Substitutions in an antibody Fv against HPr

The target is the phosphocarrier protein HPr from Bacillota: MITTTVTLIFPEGMHARPASELVKLAGKFNSEIRIGQNGKFANAKSILGLMSLGIAGGTPITIECDGQDETEAMEKVSRFLTETA

The starting Fv, numbered sequentially along each chain, is: VH: EVQLQESGPSLVKPSQTLSLTCSVTGDSVTNGYWSWIRKFPGNKLEYMGYINYRGVTAYHPSLKSRISITRDTSKNQYYLQLNSVTTEDTATYYCARLRLGYWGQGTSVTVSS VL: DIVLTQSPATLSVTPGDSVSLSCRASQSVDIDLHWYQQKSHESPRLLIKYTEQLHSGIPSRFSGSGSGTDFTLSINSVETEDFGMYFCQQDFLGRDTFGGGTKLEIK

Computed backbone of the complex, before any changes:
Amino acid sequence: MITTTVTLIFPEGMHARPASELVKLAGKFNSEIRIGQNGKFANAKSILGLMSLGIAGGTPITIECDGQDETEAMEKVSRFLTETA
Amino acid sequence: EVQLQESGPSLVKPSQTLSLTCSVTGDSVTNGYWSWIRKFPGNKLEYMGYINYRGVTAYHPSLKSRISITRDTSKNQYYLQLNSVTTEDTATYYCARLRLGYWGQGTSVTVSS
Amino acid sequence: DIVLTQSPATLSVTPGDSVSLSCRASQSVDIDLHWYQQKSHESPRLLIKYTEQLHSGIPSRFSGSGSGTDFTLSINSVETEDFGMYFCQQDFLGRDTFGGGTKLEIK
Repeated sequence: MITTTVTLIFPEGMHARPASELVKLAGKFNSEIRIGQNGKFANAKSILGLMSLGIAGGTPITIECDGQDETEAMEKVSRFLTETA
Repeated sequence: EVQLQESGPSLVKPSQTLSLTCSVTGDSVTNGYWSWIRKFPGNKLEYMGYINYRGVTAYHPSLKSRISITRDTSKNQYYLQLNSVTTEDTATYYCARLRLGYWGQGTSVTVSS
Repeated sequence: DIVLTQSPATLSVTPGDSVSLSCRASQSVDIDLHWYQQKSHESPRLLIKYTEQLHSGIPSRFSGSGSGTDFTLSINSVETEDFGMYFCQQDFLGRDTFGGGTKLEIK
């Protein structure tokens, strides 16, 4: 498993549009992908899970990637969460 | 390939502490989430808890007062301790890298006087 | 405390039959439902994760479907090695629970 902490780029936080796009991206990987803040984690492949976290834009979030493709998953997910489209 | 193997006593007396070891090969216990699960007579499964890469533990609410999960990173092992056992704790105990689908073989524990 | 209810409790079939096993959650778990097989004297084996994603090395005769509260494991043309217990498990927001299981047995 690999983990990193990044600052969430989306000003609206983990709302429906960013969550929907993250779910699509995360679904391409076999690895377990979770994101969280303050010890609360959600599955990045679950839109309801992601939206329930209430993460505000511009705040630090932790990414956990765990599995055979964890390195590629981390690269793509962290880039999505930290780079403007 | 990750492999897990449980070890410990097969018989424990009521009111004593059950102590089990999970030996891990193929990955480090400091890498991910490491769980304990038990299967009761009658084929019922119960998630007991985990220890994760930061050493943070989480336990099933019904077990909070009696359960402890710890690890020894130098031996690549993690442990279950269940205090004040009763006959209701008779079960097969599994260690697991649960979300990746790796399970130990299971160890049968009977609580009996 | 999400309760998973599996039905039927026991399913008797002949090899070659196709079957469906039901798992119902007491509240939505979105897609966070997983399926395990446990044969006699063996450890549980992960079959399907996230409702429909076949785990590595699992035969394609296994498939999963559903969402929210209603989930199905399907086995197309049951083989003799498929007999045993089947459990659903959810981990929505990190609160793991297991279903009561379905026993698949030879008729």

All structures and binding outcomes here come from prediction rather than measurement.

Is VL Ile31 to Asp predicted to help or hurt binding?

Result: It hurts badly. In CDR-L1, isoleucine rests against Lys45 and Ser46 of a target loop, and a short, charged side chain may replace that nonpolar surface poorly. The variant has no reliable pose, so its contacts are unknown.

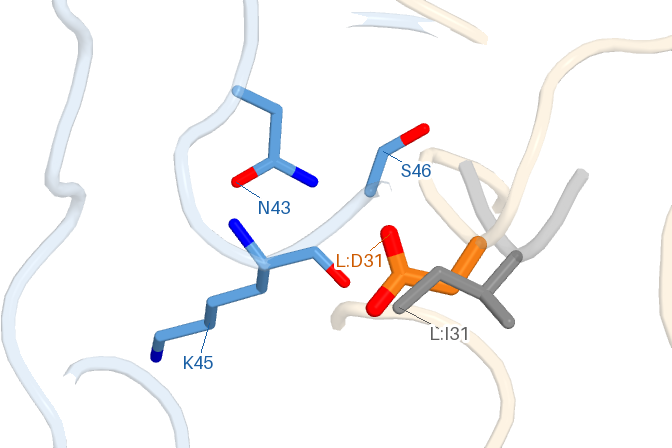
VL Ile31 to Asp, overlaid on the earlier pose near target Asn43, Lys45 and Ser46, with the old side chain gray, the new orange and the target's residues blue. Only one of the repeated predictions is pictured each time, with dashes for its possible hydrogen bonds; only those that persist from model to model count as bonds in the text.

Does VL Phe92 to Ile make a better predicted binder?

Result: No, a far worse one. The CDR-L3 ring lies against Leu48 and Gly49 on a target helix. The variant cannot be placed with confidence, but a smaller, branched side chain plausibly covers this patch less well.

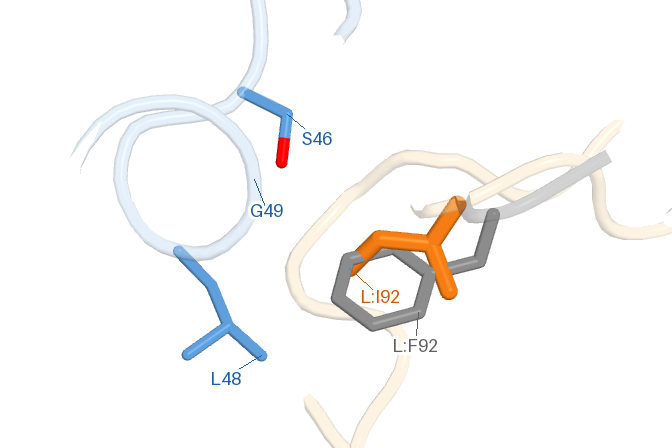
VL Phe92 to Ile, with target Ser46, Leu48 and Gly49.

Are VL Gln53 to Lys and VL Asp96 to Tyr together estimated to strengthen, weaken or preserve binding?

Result: They strengthen it greatly, and this variant becomes the incumbent. In CDR-L2, glutamine grazes target Lys45, whereas lysine puts a like charge near it. VL position 96, in CDR-L3, has no lasting target contact before or after. Elsewhere, VL Leu93 gains contact with target Ser52, while a few contacts disappear. These shifts do not explain the gain, and neither substitution can be credited alone.

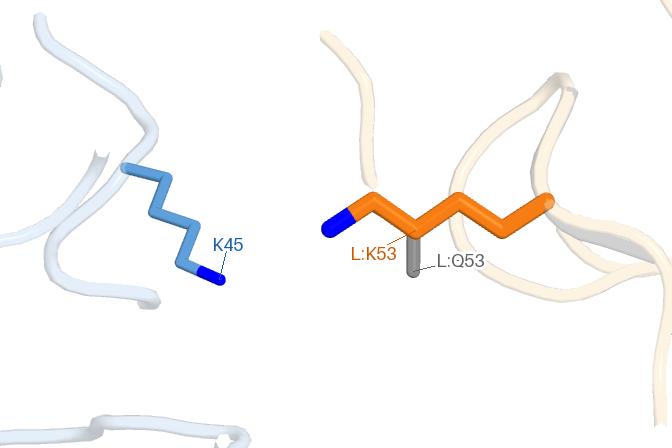
VL Gln53 to Lys beside target Lys45, with the old binder overlaid on the new pose.

If only predicted improvements are worth keeping, does VH Tyr53 to Leu qualify?

Result: It does not; predicted binding falls. The CDR-H2 tyrosine touches target Met1, Thr3 and Glu64 and hydrogen-bonds to that glutamate. Leucine keeps the first two contacts but has no hydroxyl and loses Glu64, which probably accounts for the decline.

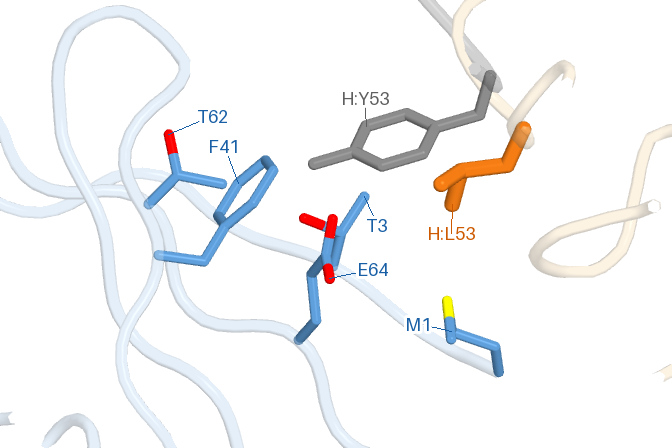
VH Tyr53 to Leu, with target Met1, Thr3, Phe41, Thr62 and Glu64.

Is the VH Arg54 to Lys variant predicted to bind more tightly than the incumbent?

Result: No, about as tightly, so arginine stays. It only brushes target Thr5 and Thr62 from CDR-H2, and lysine makes no persistent contact. There seems little to lose here.

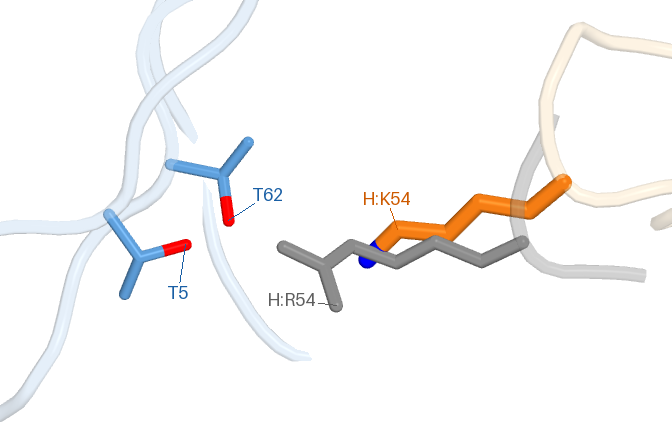
VH Arg54 to Lys, with target Thr5 and Thr62.

Does VH Leu100 to Arg help or hurt predicted binding?

Result: It helps and is carried forward. Leucine in CDR-H3 scarcely reaches Asp66 on a target strand, while arginine forms a salt bridge with it. Giving that carboxylate a polar partner is the likely benefit.

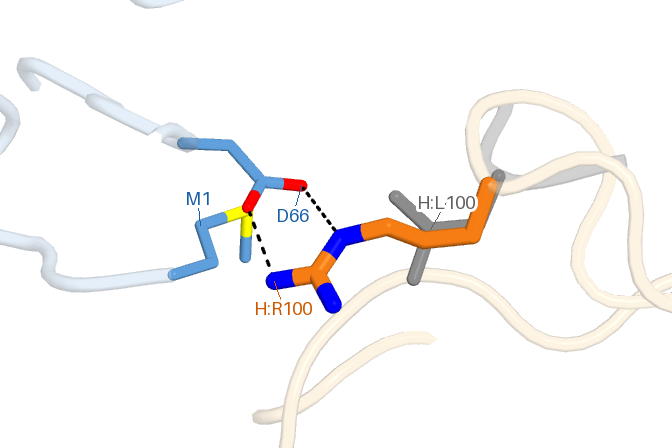
VH Leu100 to Arg, with target Met1 and Asp66.

Is VL Gly94 to Asn expected to make a better binder?

Result: Yes, and it joins the incumbent. This CDR-L3 position keeps its backbone-to-backbone hydrogen bond with target Phe41, and the new side chain adds contact with that residue. Target Arg34 also gains a hydrogen bond from VL Tyr50 and a salt bridge from VL Asp91. Both the closer fit and this polar network may contribute.

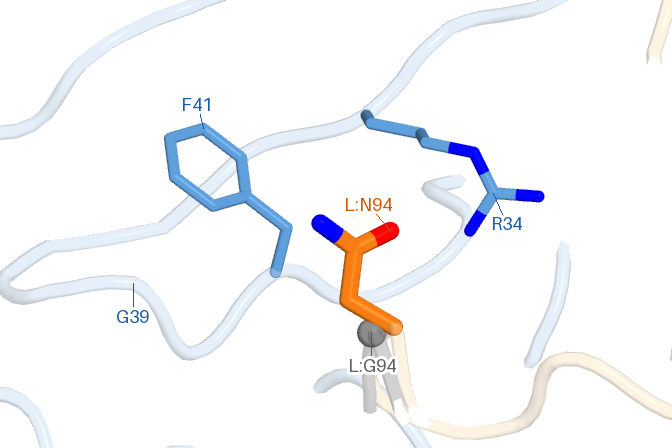
VL Gly94 to Asn, with target Arg34, Gly39 and Phe41.

Is VL Leu93 to Phe estimated to strengthen, weaken or preserve binding?

Result: It weakens it, by this estimate. Leucine sits against target Lys40, Ala42, Gly49 and Ser52. Phenylalanine keeps these and reaches target Leu53, but neighboring VL Asn94 loses both its backbone bond and its packing with target Phe41. The larger ring may push CDR-L3 out of position.

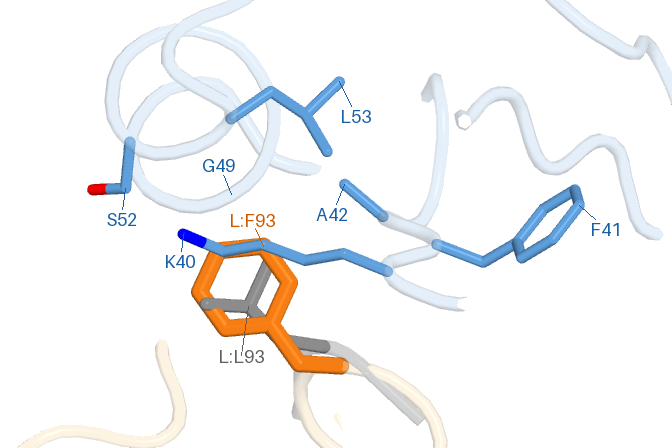
VL Leu93 to Phe, with target Lys40, Phe41, Ala42, Gly49, Ser52 and Leu53.

Does VL Phe92 to Val qualify as a predicted improvement?

Result: No; predicted binding goes down. Valine holds neither of the ring's contacts with target Leu48 and Gly49. VL Leu93 also loses target Gly49 and Ser52, and VL Asn94 loses its backbone bond to target Phe41. Together with the isoleucine round, this suggests that the broad ring helps seat the whole loop.

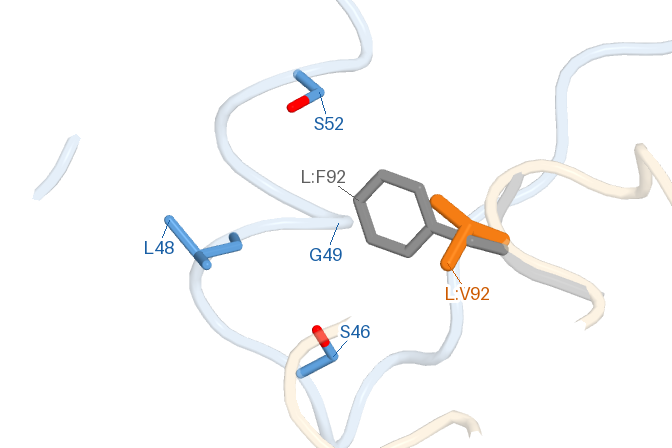
VL Phe92 to Val, with target Ser46, Leu48, Gly49 and Ser52.

With VL Asp30 to Trp and VL Tyr50 to Asp, is the Fv predicted to bind more tightly than the incumbent?

Result: No, far less tightly. In CDR-L1, Asp30 hydrogen-bonds to target Ser46 and to the backbone of Ile47 and Leu48, as suits a carboxylate at the start of a helix. Tryptophan touches these residues without the bonds. In CDR-L2, Tyr50 hydrogen-bonds to target Glu32 and Arg34; aspartate instead bonds to target Asn43 and brings negative charge near Glu32. Either substitution, or both, could be responsible.

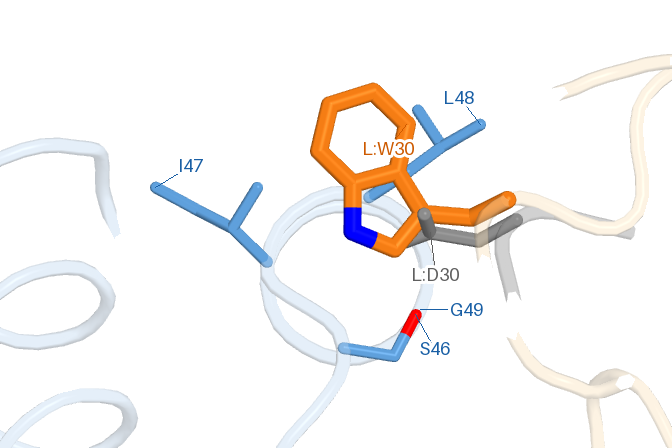
VL Asp30 to Trp, with target Ser46, Ile47, Leu48 and Gly49.

Do VH Arg97 to Gly and VL Tyr50 to Val together help or hurt predicted binding?

Result: Neither, and the incumbent stands. Glycine removes a CDR-H3 salt bridge to target Asp66, and valine gives up tyrosine's bonds to target Glu32 and Arg34, merely skimming Asn43. New contacts may compensate, including a salt bridge from VH Arg99 to target Glu64 and a bond from VL Asn94 to the target Gly39 backbone.

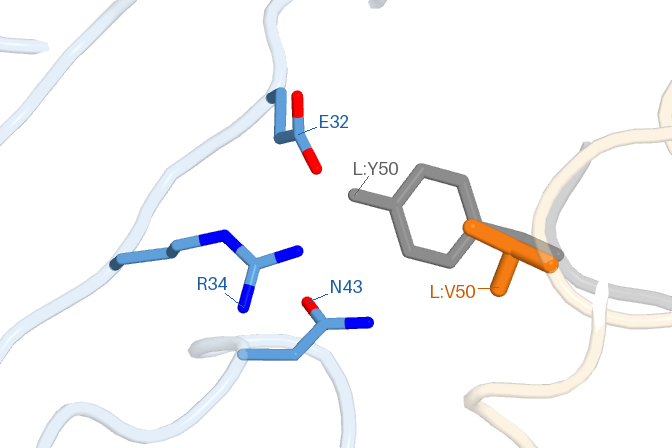
VL Tyr50 to Val, with target Glu32, Arg34 and Asn43.

Does VH Arg100 to Tyr make a better predicted binder?

Result: No, it is much the same, and arginine is retained. Tyrosine replaces the salt bridge to target Asp66 with a hydrogen bond and packing, while VH Arg99 gains a salt bridge to target Glu64. A neutral hydrogen-bond donor apparently suffices at this position.

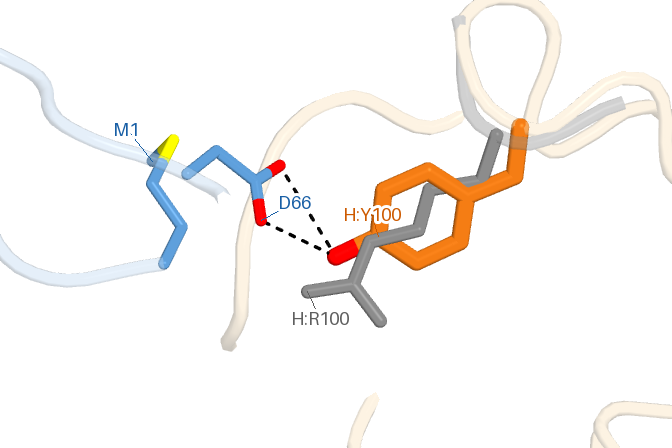
VH Arg100 to Tyr, with target Met1 and Asp66.

Is VH Arg99 to Asp estimated to strengthen, weaken or preserve binding?

Result: It weakens it, by this estimate. This CDR-H3 arginine lies against target Arg34 despite their like charges. Aspartate ends up near another like charge, target Asp66, and Arg34 loses its bonds to VL Tyr50 and VL Asp91. Repulsion and the disturbed network are plausible causes.

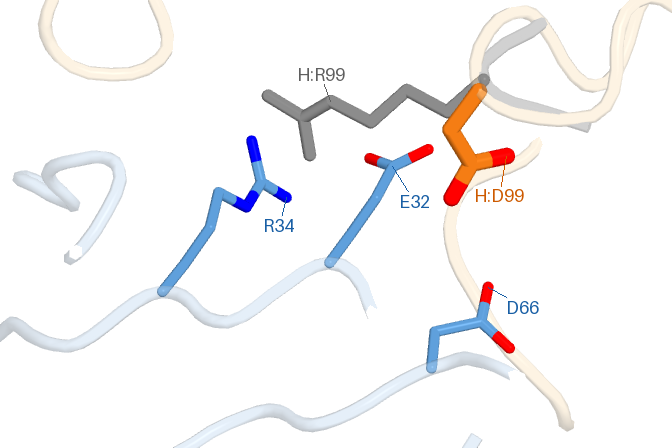
VH Arg99 to Asp, with target Glu32, Arg34 and Asp66.

Does VL Asp32 to Asn earn a place by improving predicted binding?

Result: It does not; predicted binding drops sharply. The CDR-L1 aspartate hydrogen-bonds to target Asn43, but asparagine bonds to target Ser46 instead. Target Arg34 again loses VL Tyr50 and VL Asp91, and VL Leu93 loses target Ala42. Although similar in size, the amide is neutral and turns an acceptor into a donor, which seems enough to rearrange the interface.

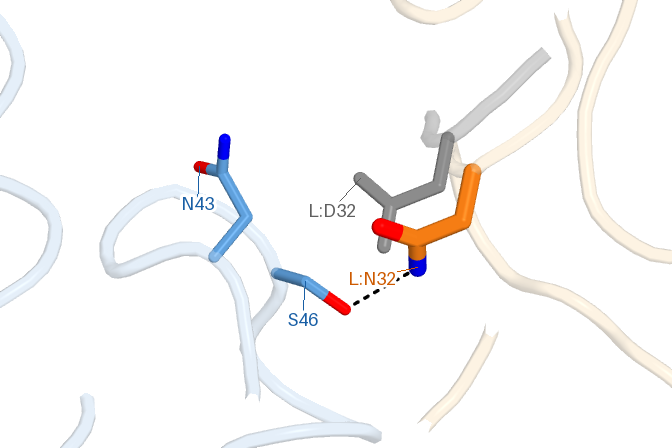
VL Asp32 to Asn, with target Asn43 and Ser46.

With VH Arg99 to Ile and VL Tyr50 to Leu, is predicted binding tighter than the incumbent's?

Result: No, it is weaker. Isoleucine leaves arginine's place against target Arg34 and sets a nonpolar group against target Glu32 and Asp66. Leucine cannot make tyrosine's hydrogen bonds and only lightly meets target Glu32, Asn43 and Lys45. Nonpolar side chains may suit this charged surface poorly, though the two effects cannot be separated.

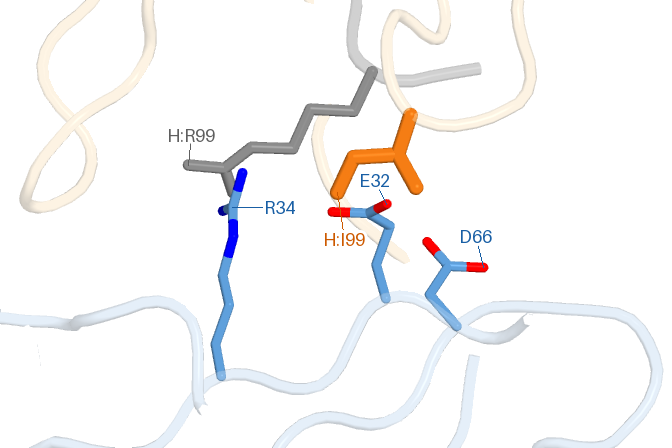
VH Arg99 to Ile, with target Glu32, Arg34 and Asp66.

Is VH Arg100 to His predicted to help or hurt binding?

Result: Neither, so the incumbent remains. Histidine hydrogen-bonds to target Asp66 in place of the salt bridge, and VH Arg97 loses its own bridge to that residue. As with tyrosine, a polar partner appears to be enough.

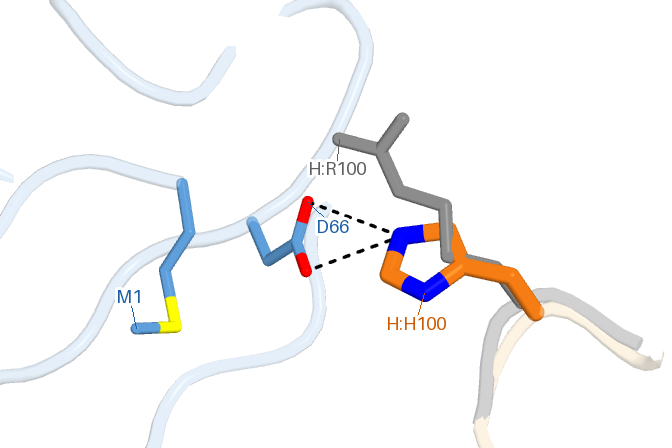
VH Arg100 to His, with target Met1 and Asp66.

The best design overall carries VL Gln53 to Lys, VL Asp96 to Tyr, VH Leu100 to Arg and VL Gly94 to Asn. It has a confidently modelled interface and is predicted to bind far better than the start.

Its sequence is: VH: EVQLQESGPSLVKPSQTLSLTCSVTGDSVTNGYWSWIRKFPGNKLEYMGYINYRGVTAYHPSLKSRISITRDTSKNQYYLQLNSVTTEDTATYYCARLRRGYWGQGTSVTVSS VL: DIVLTQSPATLSVTPGDSVSLSCRASQSVDIDLHWYQQKSHESPRLLIKYTEKLHSGIPSRFSGSGSGTDFTLSINSVETEDFGMYFCQQDFLNRYTFGGGTKLEIK

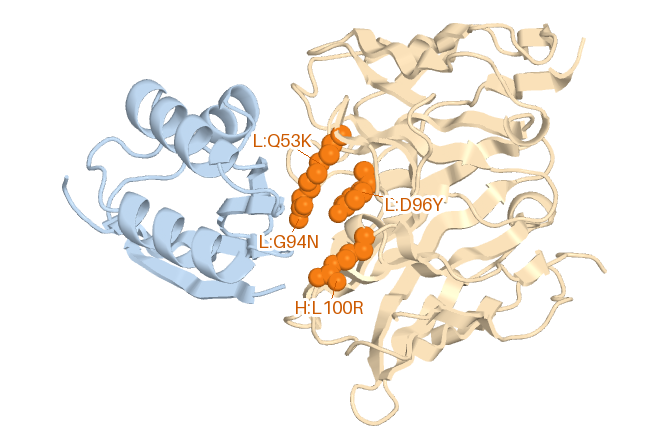
The final complex, with the target pale blue, the binder pale orange and side chains that differ from the start as orange spheres.

Along the target's helix and adjoining strand, the predictions favor a broad ring at VL 92 over Leu48 and Gly49, leucine rather than a bulkier ring at VL 93, and asparagine at VL 94 against Phe41. Around the target loop, they favor isoleucine at VL 31 and aspartate at VL 32, facing Asn43. They also support keeping VL Asp30 and the pair VL Lys53 and Tyr96, although none of these is tested alone.

On the charged strands, the predictions favor tyrosine at VH 53 for target Glu64, arginine at VH 99, and a hydrogen-bond donor at VH 100 for target Asp66, whether arginine, tyrosine or histidine. They argue against smaller branched residues at VL 92, acids at VL 31 or VH 99, and an amide at VL 32.